# A minibinder against the helical surface of a YlbF family regulator

The target is a YlbF family regulator from Gemmatimonadota: MQHWNDSSSPMCKWAMNTRGLNSPSQKEMYEMAGIFDMAKDLGNALARTDEYQNLKRASDAAEEDRDLVDLKNRIQSIESELQASLQSGQEPSEELKSSYAKTAEELQAMPAFQRVIAAQTNFEKIMYKVNETVAKGIEEGAQSRIIIAS

The starting design is a 73-residue minibinder: QTAEELVESLASGDPDSPEEFERYVSLNAGFDWALFYLGELLRIALLREDDADKRERIAAYIRYLSRRRGWSF

Folding the sequences together gives this model.
């Protein structure tokens, strides 16, 4: 009984596998569902990469590092003071600027912060390659057959 | 494009910077540490900038980033 209900739920992809001939044209429905279905599959594959998993792990570790979280909170507090000074049109004091620079330097020197930024940079390289590959696919598709139900 | 390169482009007043900023923020939506780091780089650039027009441009990006991160109203 619940197996039948599960068959009609996310696995069926109701928004992406519609077969109605009297709704929007069947070809239009398949074309839109195909693109978004592939995008979801790409997202799932990206989540399984070592780069994403390292980023997730580094991010979770950073959230659990009390010294790092304390520094983040300190710098956000100083940021509020900087924002108030800038909104008043006054130059922040040299003491406030020095405090912000020192706290930012301490934050950037923490290994847990360095790991999350490095992991983010590595994942961004993957996303760049994904974007480049999509662009090449568009170019090749534009050069391919015009009328094909491949 | 790294966050560092993006902030240099924003500070220089490159005409493509608003679109590049939007793309970076959109690509990094859900990555709180990346957006936090971008904010810190922008603030450092603001504090180092002597030109009032450039400071106001950088401040505008900081305000926009803060709104994107705090859209719980």

The starting binder lays its third helix along the target's helices. At one end, binder Trp33 and Tyr37 meet a hydrophobic patch around target Phe113. Further along, binder Glu40 and Arg43 face target Glu79 and Tyr100, and binder Leu47 reaches target Leu82 and Lys97. The binder's second helix and the following loop add contacts with target Tyr52, Gln120 and Glu124.

All structures and outcomes here are computed predictions rather than laboratory measurements. Each mutant is compared with its parent, the best design up to that point, and all substitutions are in the binder.

## The aromatic contacts and their neighbours

If the binder is edited by changing Tyr24 to Phe, it is predicted to bind less strongly. In the parent, this second-helix tyrosine rests against target Glu124 and hydrogen bonds to it. Phenylalanine lacks the hydroxyl, so losing that bond is a plausible cause, although the mutant cannot be placed reliably on the target.

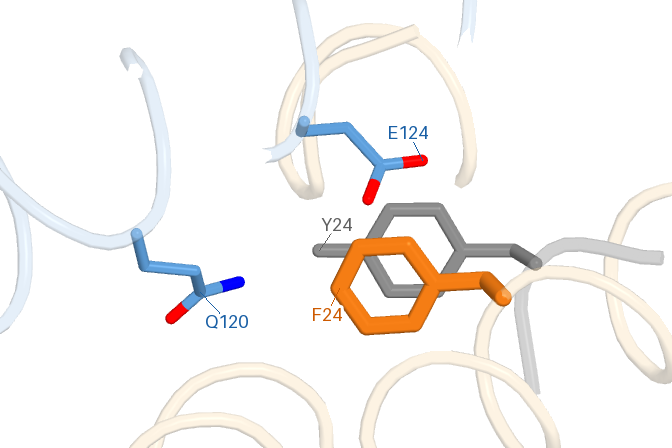
Tyr24 to Phe beside target Gln120 and Glu124, with the old side chain gray, the new one orange and target residues blue. Dashes in these pictures mark polar contacts in a single prediction; the discussion ignores those that don't recur across predictions.

If Tyr37 to Met and Leu46 to Ile are introduced, the predicted result is severely impaired binding. On the parent's third helix, Tyr37 covers target Phe113 and Ile117, while Leu46 touches target Leu86. Removing the ring may undermine the packing, but no dependable complex emerges and the two effects cannot be separated.

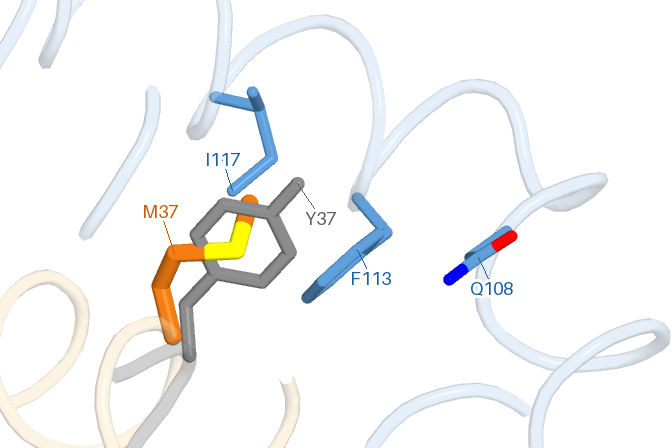
Tyr37 to Met, with target Gln108, Phe113 and Ile117.

Bearing Phe36 to Glu, Tyr37 to Trp and Arg43 to Ile, the binder is expected to bind more strongly. Glu36 exchanges broad packing for a salt bridge with target Lys72. Trp37 retains target Phe113 and Ile117, and its larger ring also reaches Gln108. Ile43 gives up a salt bridge to target Glu79 but still lies against that residue and Tyr100. No single substitution can take the credit, and all three pass into the new parent.

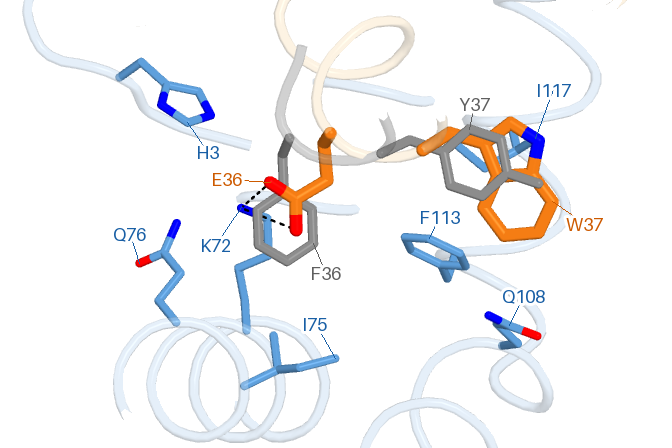
Phe36 to Glu and Tyr37 to Trp among target Lys72, Gln108, Phe113 and Ile117.

Judged against this parent, the mutant with Asp32 to Gln and Glu36 to Ser has a far looser predicted hold. Asp32 has no consistent partner on the target, whereas Glu36 pairs with target Lys72. A short, neutral serine cannot keep that salt bridge, which may contribute, though the mutant's position is too uncertain to tell.

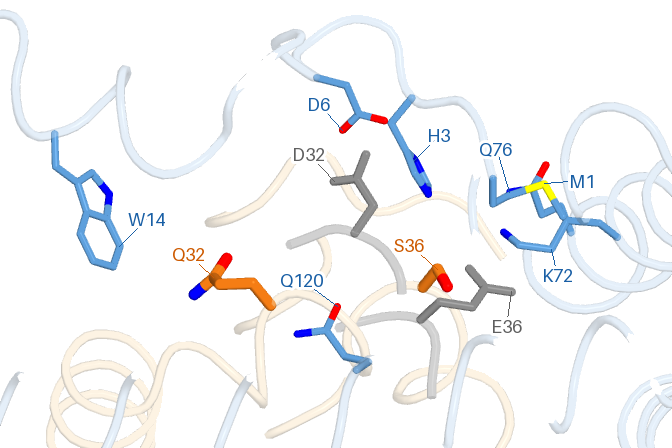
Glu36 to Ser and Asp32 to Gln, overlaid on the parent's pose, with target Lys72, Gln76 and Gln120.

With Leu27 to Ala, Asp32 to Leu and Arg69 to Tyr in place, predicted binding falls. Leu27, on the second helix, leans on target Tyr128 and Asn131. Alanine loses both, and neither Leu32 nor Tyr69 finds a lasting contact. The binder shifts, breaking its hydrogen bonds from Tyr24 to target Glu124 and from Trp33 to target Ser59. The shortened side chain at 27 is one possible cause.

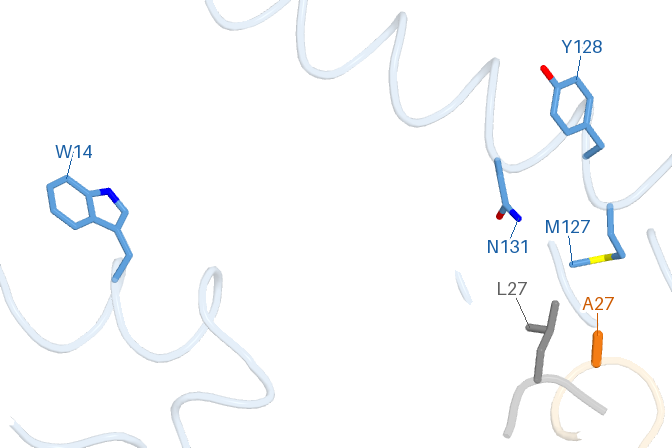
Leu27 to Ala near target Met127, Tyr128 and Asn131.

The binder with Leu27 to Lys, Phe31 to Leu and Glu40 to Met is predicted to bind far less avidly than the parent. Leu27 packs against the target, the loop residue Phe31 meets target Gln120 and Phe123, and Glu40 only grazes the surface around target Ile75 and Tyr100. Adding charge at 27 or removing the ring at 31 could spoil packing, but there is no trustworthy structure to apportion the loss.

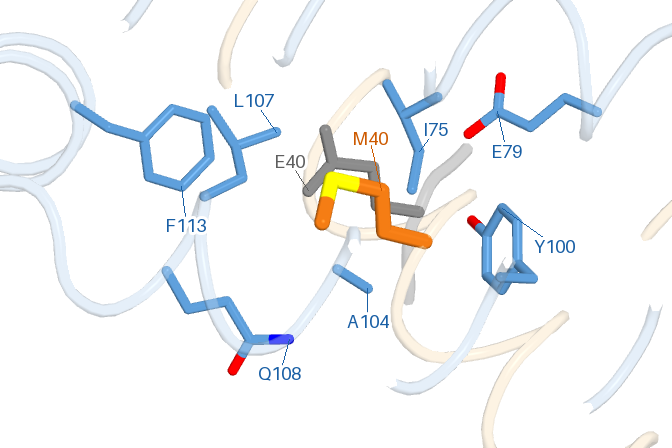
Glu40 to Met, with target Ile75, Glu79, Tyr100 and Leu107.

Changing Tyr24 to Phe and Ile44 to Lys is expected to make binding much weaker. The hydroxyl that bonds to target Glu124 is again removed, and a charge replaces a nonpolar side chain that lightly touches target Tyr100, Ala104 and Gln108. Phe24 alone costs less, suggesting that lysine adds a penalty, although the parents differ and neither mutant settles into a reliable pose.

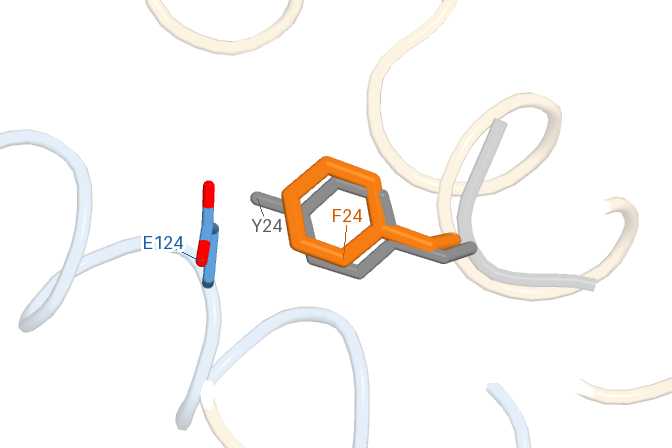
Tyr24 to Phe, overlaid on the parent's pose beside target Glu124.

If Trp33 to Phe is introduced, the computed verdict is impaired binding. Near the start of the third helix, Trp33 sits against target Ala62, Phe113 and Val116 and hydrogen bonds to target Ser59. Phenylalanine is smaller and has no ring nitrogen to donate that bond. Either difference could matter, since its own contacts remain unresolved.

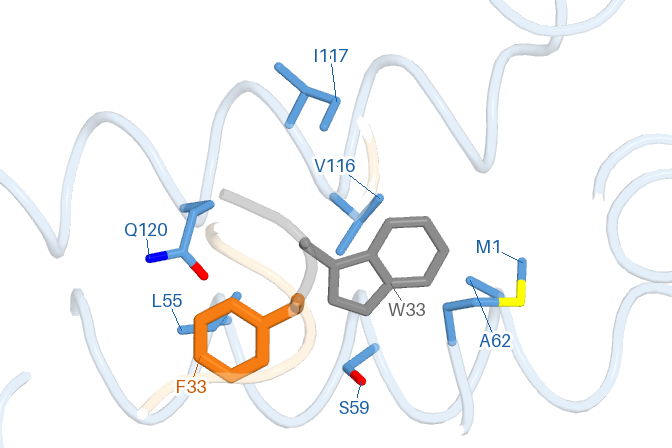
Trp33 to Phe, superimposed on the parent's pose, with target Ser59, Ala62 and Val116.

## The middle of the third helix and its flanks

Bearing Glu40 to Ile, the binder is predicted to bind more strongly. Where glutamate only brushes the target, isoleucine packs against target Ile75 and Tyr100. A nonpolar side chain probably suits this patch, and it also removes a negative charge near target Glu79. The binder moves, bringing Trp37 onto target Leu107 and switching the Trp33 hydrogen bond from target Ser59 to Glu63. Tyr24 loses its bond to target Glu124, which is apparently dispensable in this pose. Ile40 is carried forward.

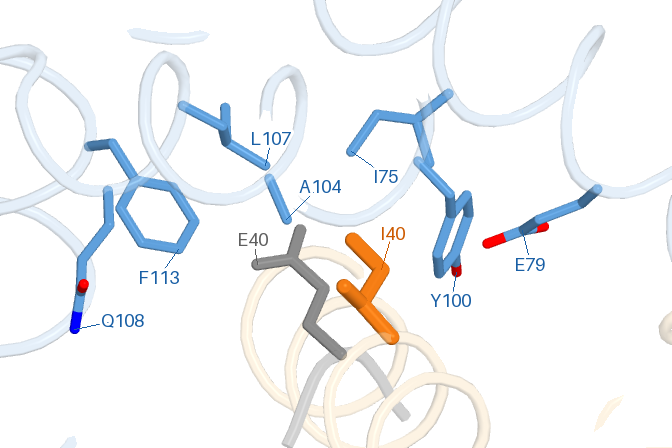
Glu40 to Ile among target Ile75, Glu79, Tyr100 and Leu107.

Relative to the new parent, the Arg23 to Tyr mutant's modelled hold is about the same. This second-helix position keeps its contact with target Tyr128 and adds packing and a hydrogen bond with target Asn131, while binder Glu36 gains a bond to target Gln76. The extra contacts bring no clear benefit, and Arg23 stays.

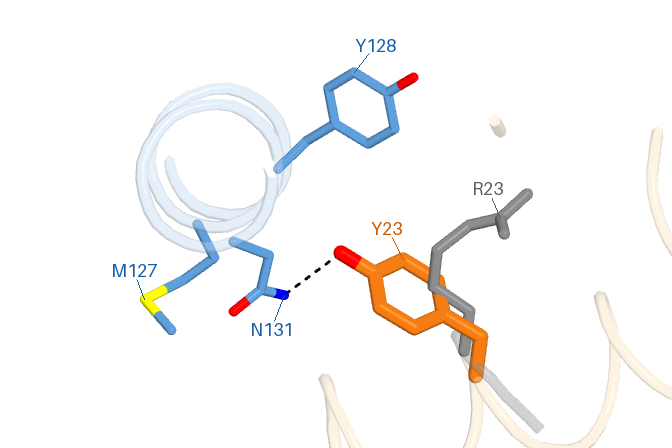
Arg23 to Tyr beside target Met127, Tyr128 and Asn131.

With Trp37 to Met in place, computed binding falls. Methionine still touches target Phe113 and Ile117 but loses target Leu107 and Gln108. The broad indole ring appears to span this patch better than a narrow, flexible chain, consistent with the earlier mutant containing Met37.

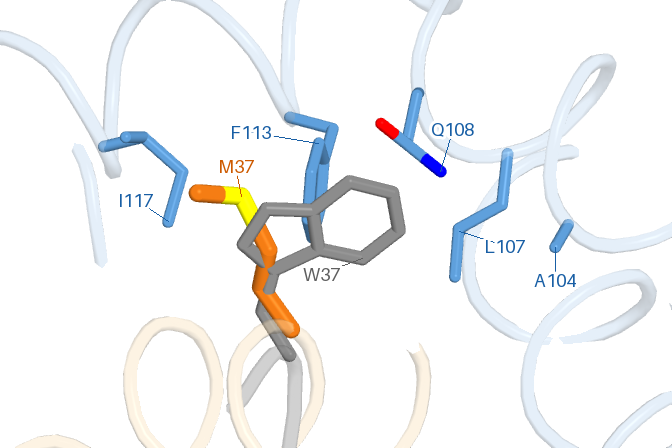
Trp37 to Met, with target Leu107, Gln108, Phe113 and Ile117.

## The loops and the length of the third helix

The binder with Asp32 to Pro and Trp71 to Arg is expected to bind more avidly than the parent. Neither new residue contacts the target consistently, and Trp71, in the terminal loop, only skims target Glu79 in the parent. The contacts therefore do not explain the gain, although proline might help organize the first turn of the third helix. Both substitutions are kept.

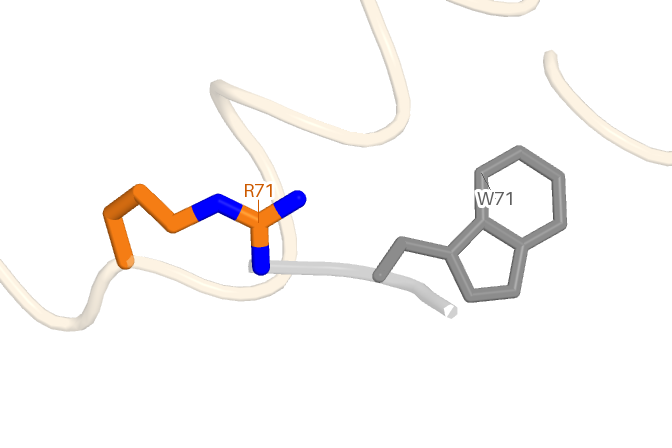
Trp71 to Arg, with the old binder overlaid on the new pose and no target residue close enough to draw.

If the binder is edited by Phe31 to His and Leu47 to Phe, it is predicted to bind less strongly. His31 retains the contacts with target Leu55, Gln120 and Phe123. Phe47 keeps target Leu82 and Lys97 and adds Tyr100. No lost contact accounts for the result, though the more polar histidine or the bulkier phenylalanine may fit less well.

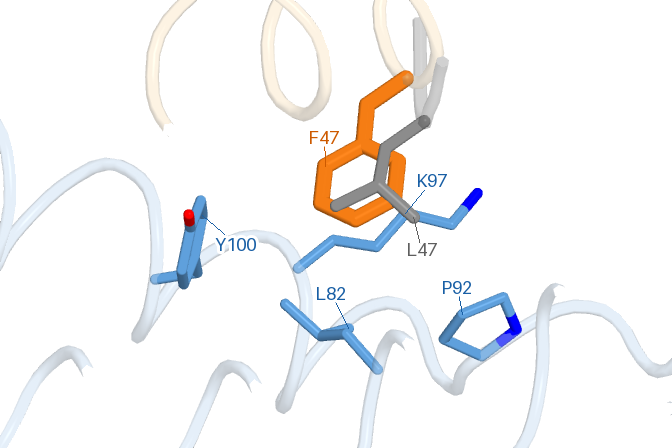
Leu47 to Phe near target Leu82, Pro92, Lys97 and Tyr100.

If Gly30 to Glu, Ala34 to Val and Gly39 to Glu are introduced, the prediction is improved binding. Glycine at loop position 30 has no regular partner, but Glu30 forms a salt bridge with target Lys56 and packs and hydrogen bonds with target Tyr52. Val34 firms up a marginal contact with target Gln120. Glu39, replacing a glycine that scarcely reaches target Tyr100, lies near the like charge of target Glu79 and may merely be tolerated. Binder Phe31 also leaves target Gln120 and Phe123 and gains Lys56. The three substitutions enter the parent together.

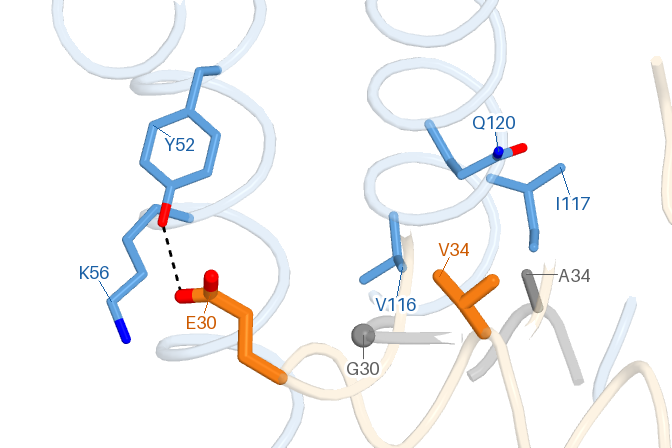
Gly30 to Glu and Ala34 to Val, with target Tyr52, Lys56 and Gln120.

Bearing Phe31 to His, Trp33 to Phe and Leu47 to Phe, the binder has weaker predicted binding. His31 hydrogen bonds to target Tyr52 and Ser59, but binder Glu30 loses its hold on that tyrosine. Phe33 stays in its patch yet no longer reaches target Leu107, and Phe47 gains target Pro92 while losing a backbone hydrogen bond to target Lys97. The new contacts seem not to repay those displaced.

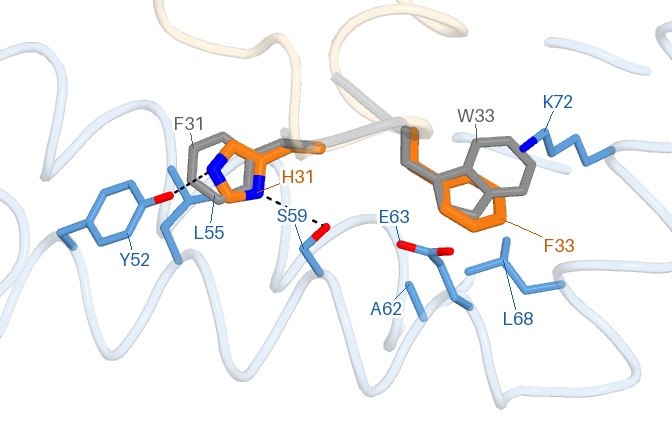
Trp33 to Phe and Phe31 to His among target Tyr52, Ser59, Ala62 and Leu68.

Judged against the parent, the Ile40 to Asp mutant's computed hold is looser. Aspartate hydrogen bonds to target Tyr100, but forfeits the packing on target Ile75 and Tyr100 and puts a negative charge near target Glu79. Both acidic residues thus fare worse than isoleucine here, probably through poorer packing and repulsion.

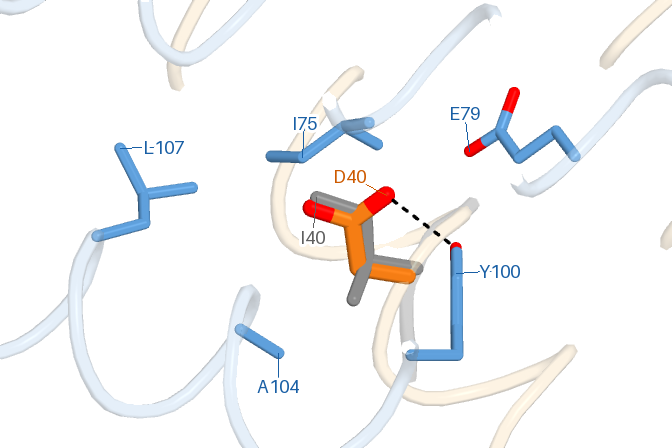
Ile40 to Asp beside target Ile75, Glu79 and Tyr100.

## The edges of the interface

With Leu27 to Arg and Arg63 to Gln in place, predicted binding stays roughly level. Arg27 keeps target Met127 and trades packing on target Phe123 for a salt bridge with target Glu124, perhaps an even exchange. Binder position 63, on the fourth helix, has no persistent contact in either form. The parent is retained.

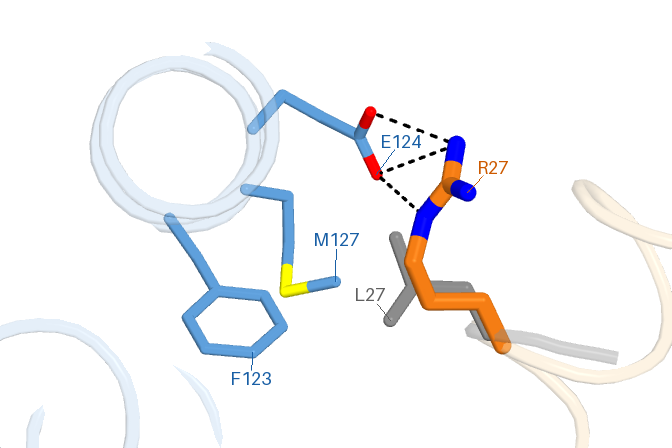
Leu27 to Arg, with target Phe123, Glu124 and Met127.

The binder with Phe31 to His, Trp33 to Phe and Leu46 to Tyr is expected to bind less avidly than the parent. Tyr46 meets target Leu86 more fully than leucine, and His31 hydrogen bonds to target Ser59. However, Phe33 loses target Leu107 and Phe113, and binder Glu30 again parts from target Tyr52. These recurring losses point towards positions 31 and 33 without separating them.

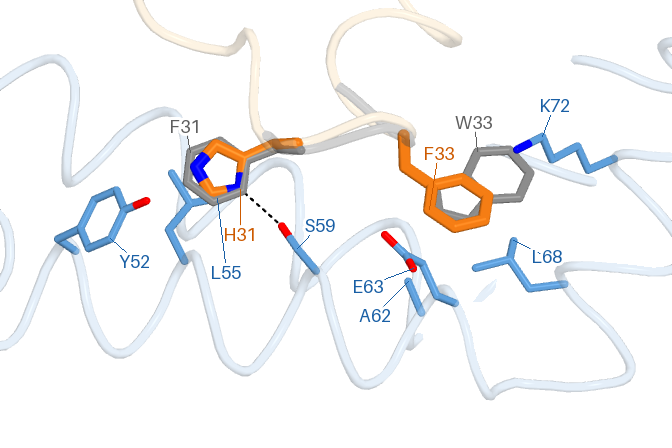
Trp33 to Phe and Phe31 to His near target Tyr52, Leu55, Ser59 and Lys72.

## What the target asks of a binder

The best design overall, predicted to bind far more strongly than the start, is: QTAEELVESLASGDPDSPEEFERYVSLNAEFPWVLEWLEILLIIALLREDDADKRERIAAYIRYLSRRRGRSF

It carries Glu30, Pro32, Val34, Glu36, Trp37, Glu39, Ile40, Ile43 and Arg71.

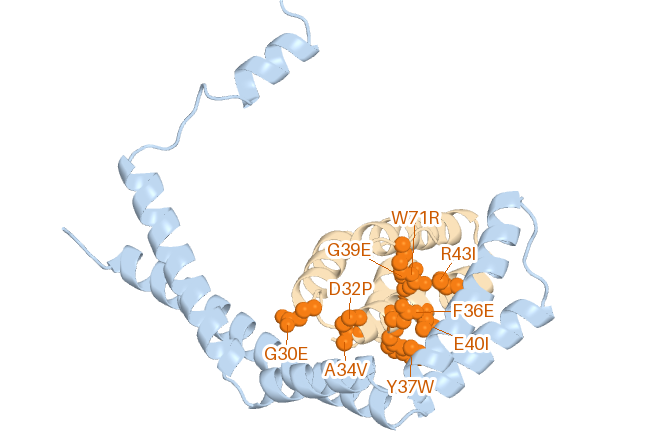
The final complex, with the target pale blue, the binder pale orange and side chains that differ from the start as orange spheres.

The predictions favor a nonpolar face along the binder's third helix. Single substitutions give the clearest support: tryptophan at 33 and 37 to cover the patch around target Leu107 and Phe113, and isoleucine at 40 against target Ile75 and Tyr100. Binder Ile43, Ile44 and Leu47 continue this face, while Phe31 and Val34 pack at its other end. Glutamate at 30, paired with target Tyr52 and Lys56, is favored only as part of a group, as are Pro32 and Arg71, which ultimately forms a salt bridge with target Glu79.

The predictions disfavor smaller side chains at binder positions 33 and 37 and acidic ones at 40. With less certainty, they argue against replacing Phe31, or placing serine at 36, lysine at 44 or phenylalanine at 47. Extra polar contacts at 23 and 27 bring no clear gain, and a new hydrogen bond seems a poor exchange for packing at the centre of this site.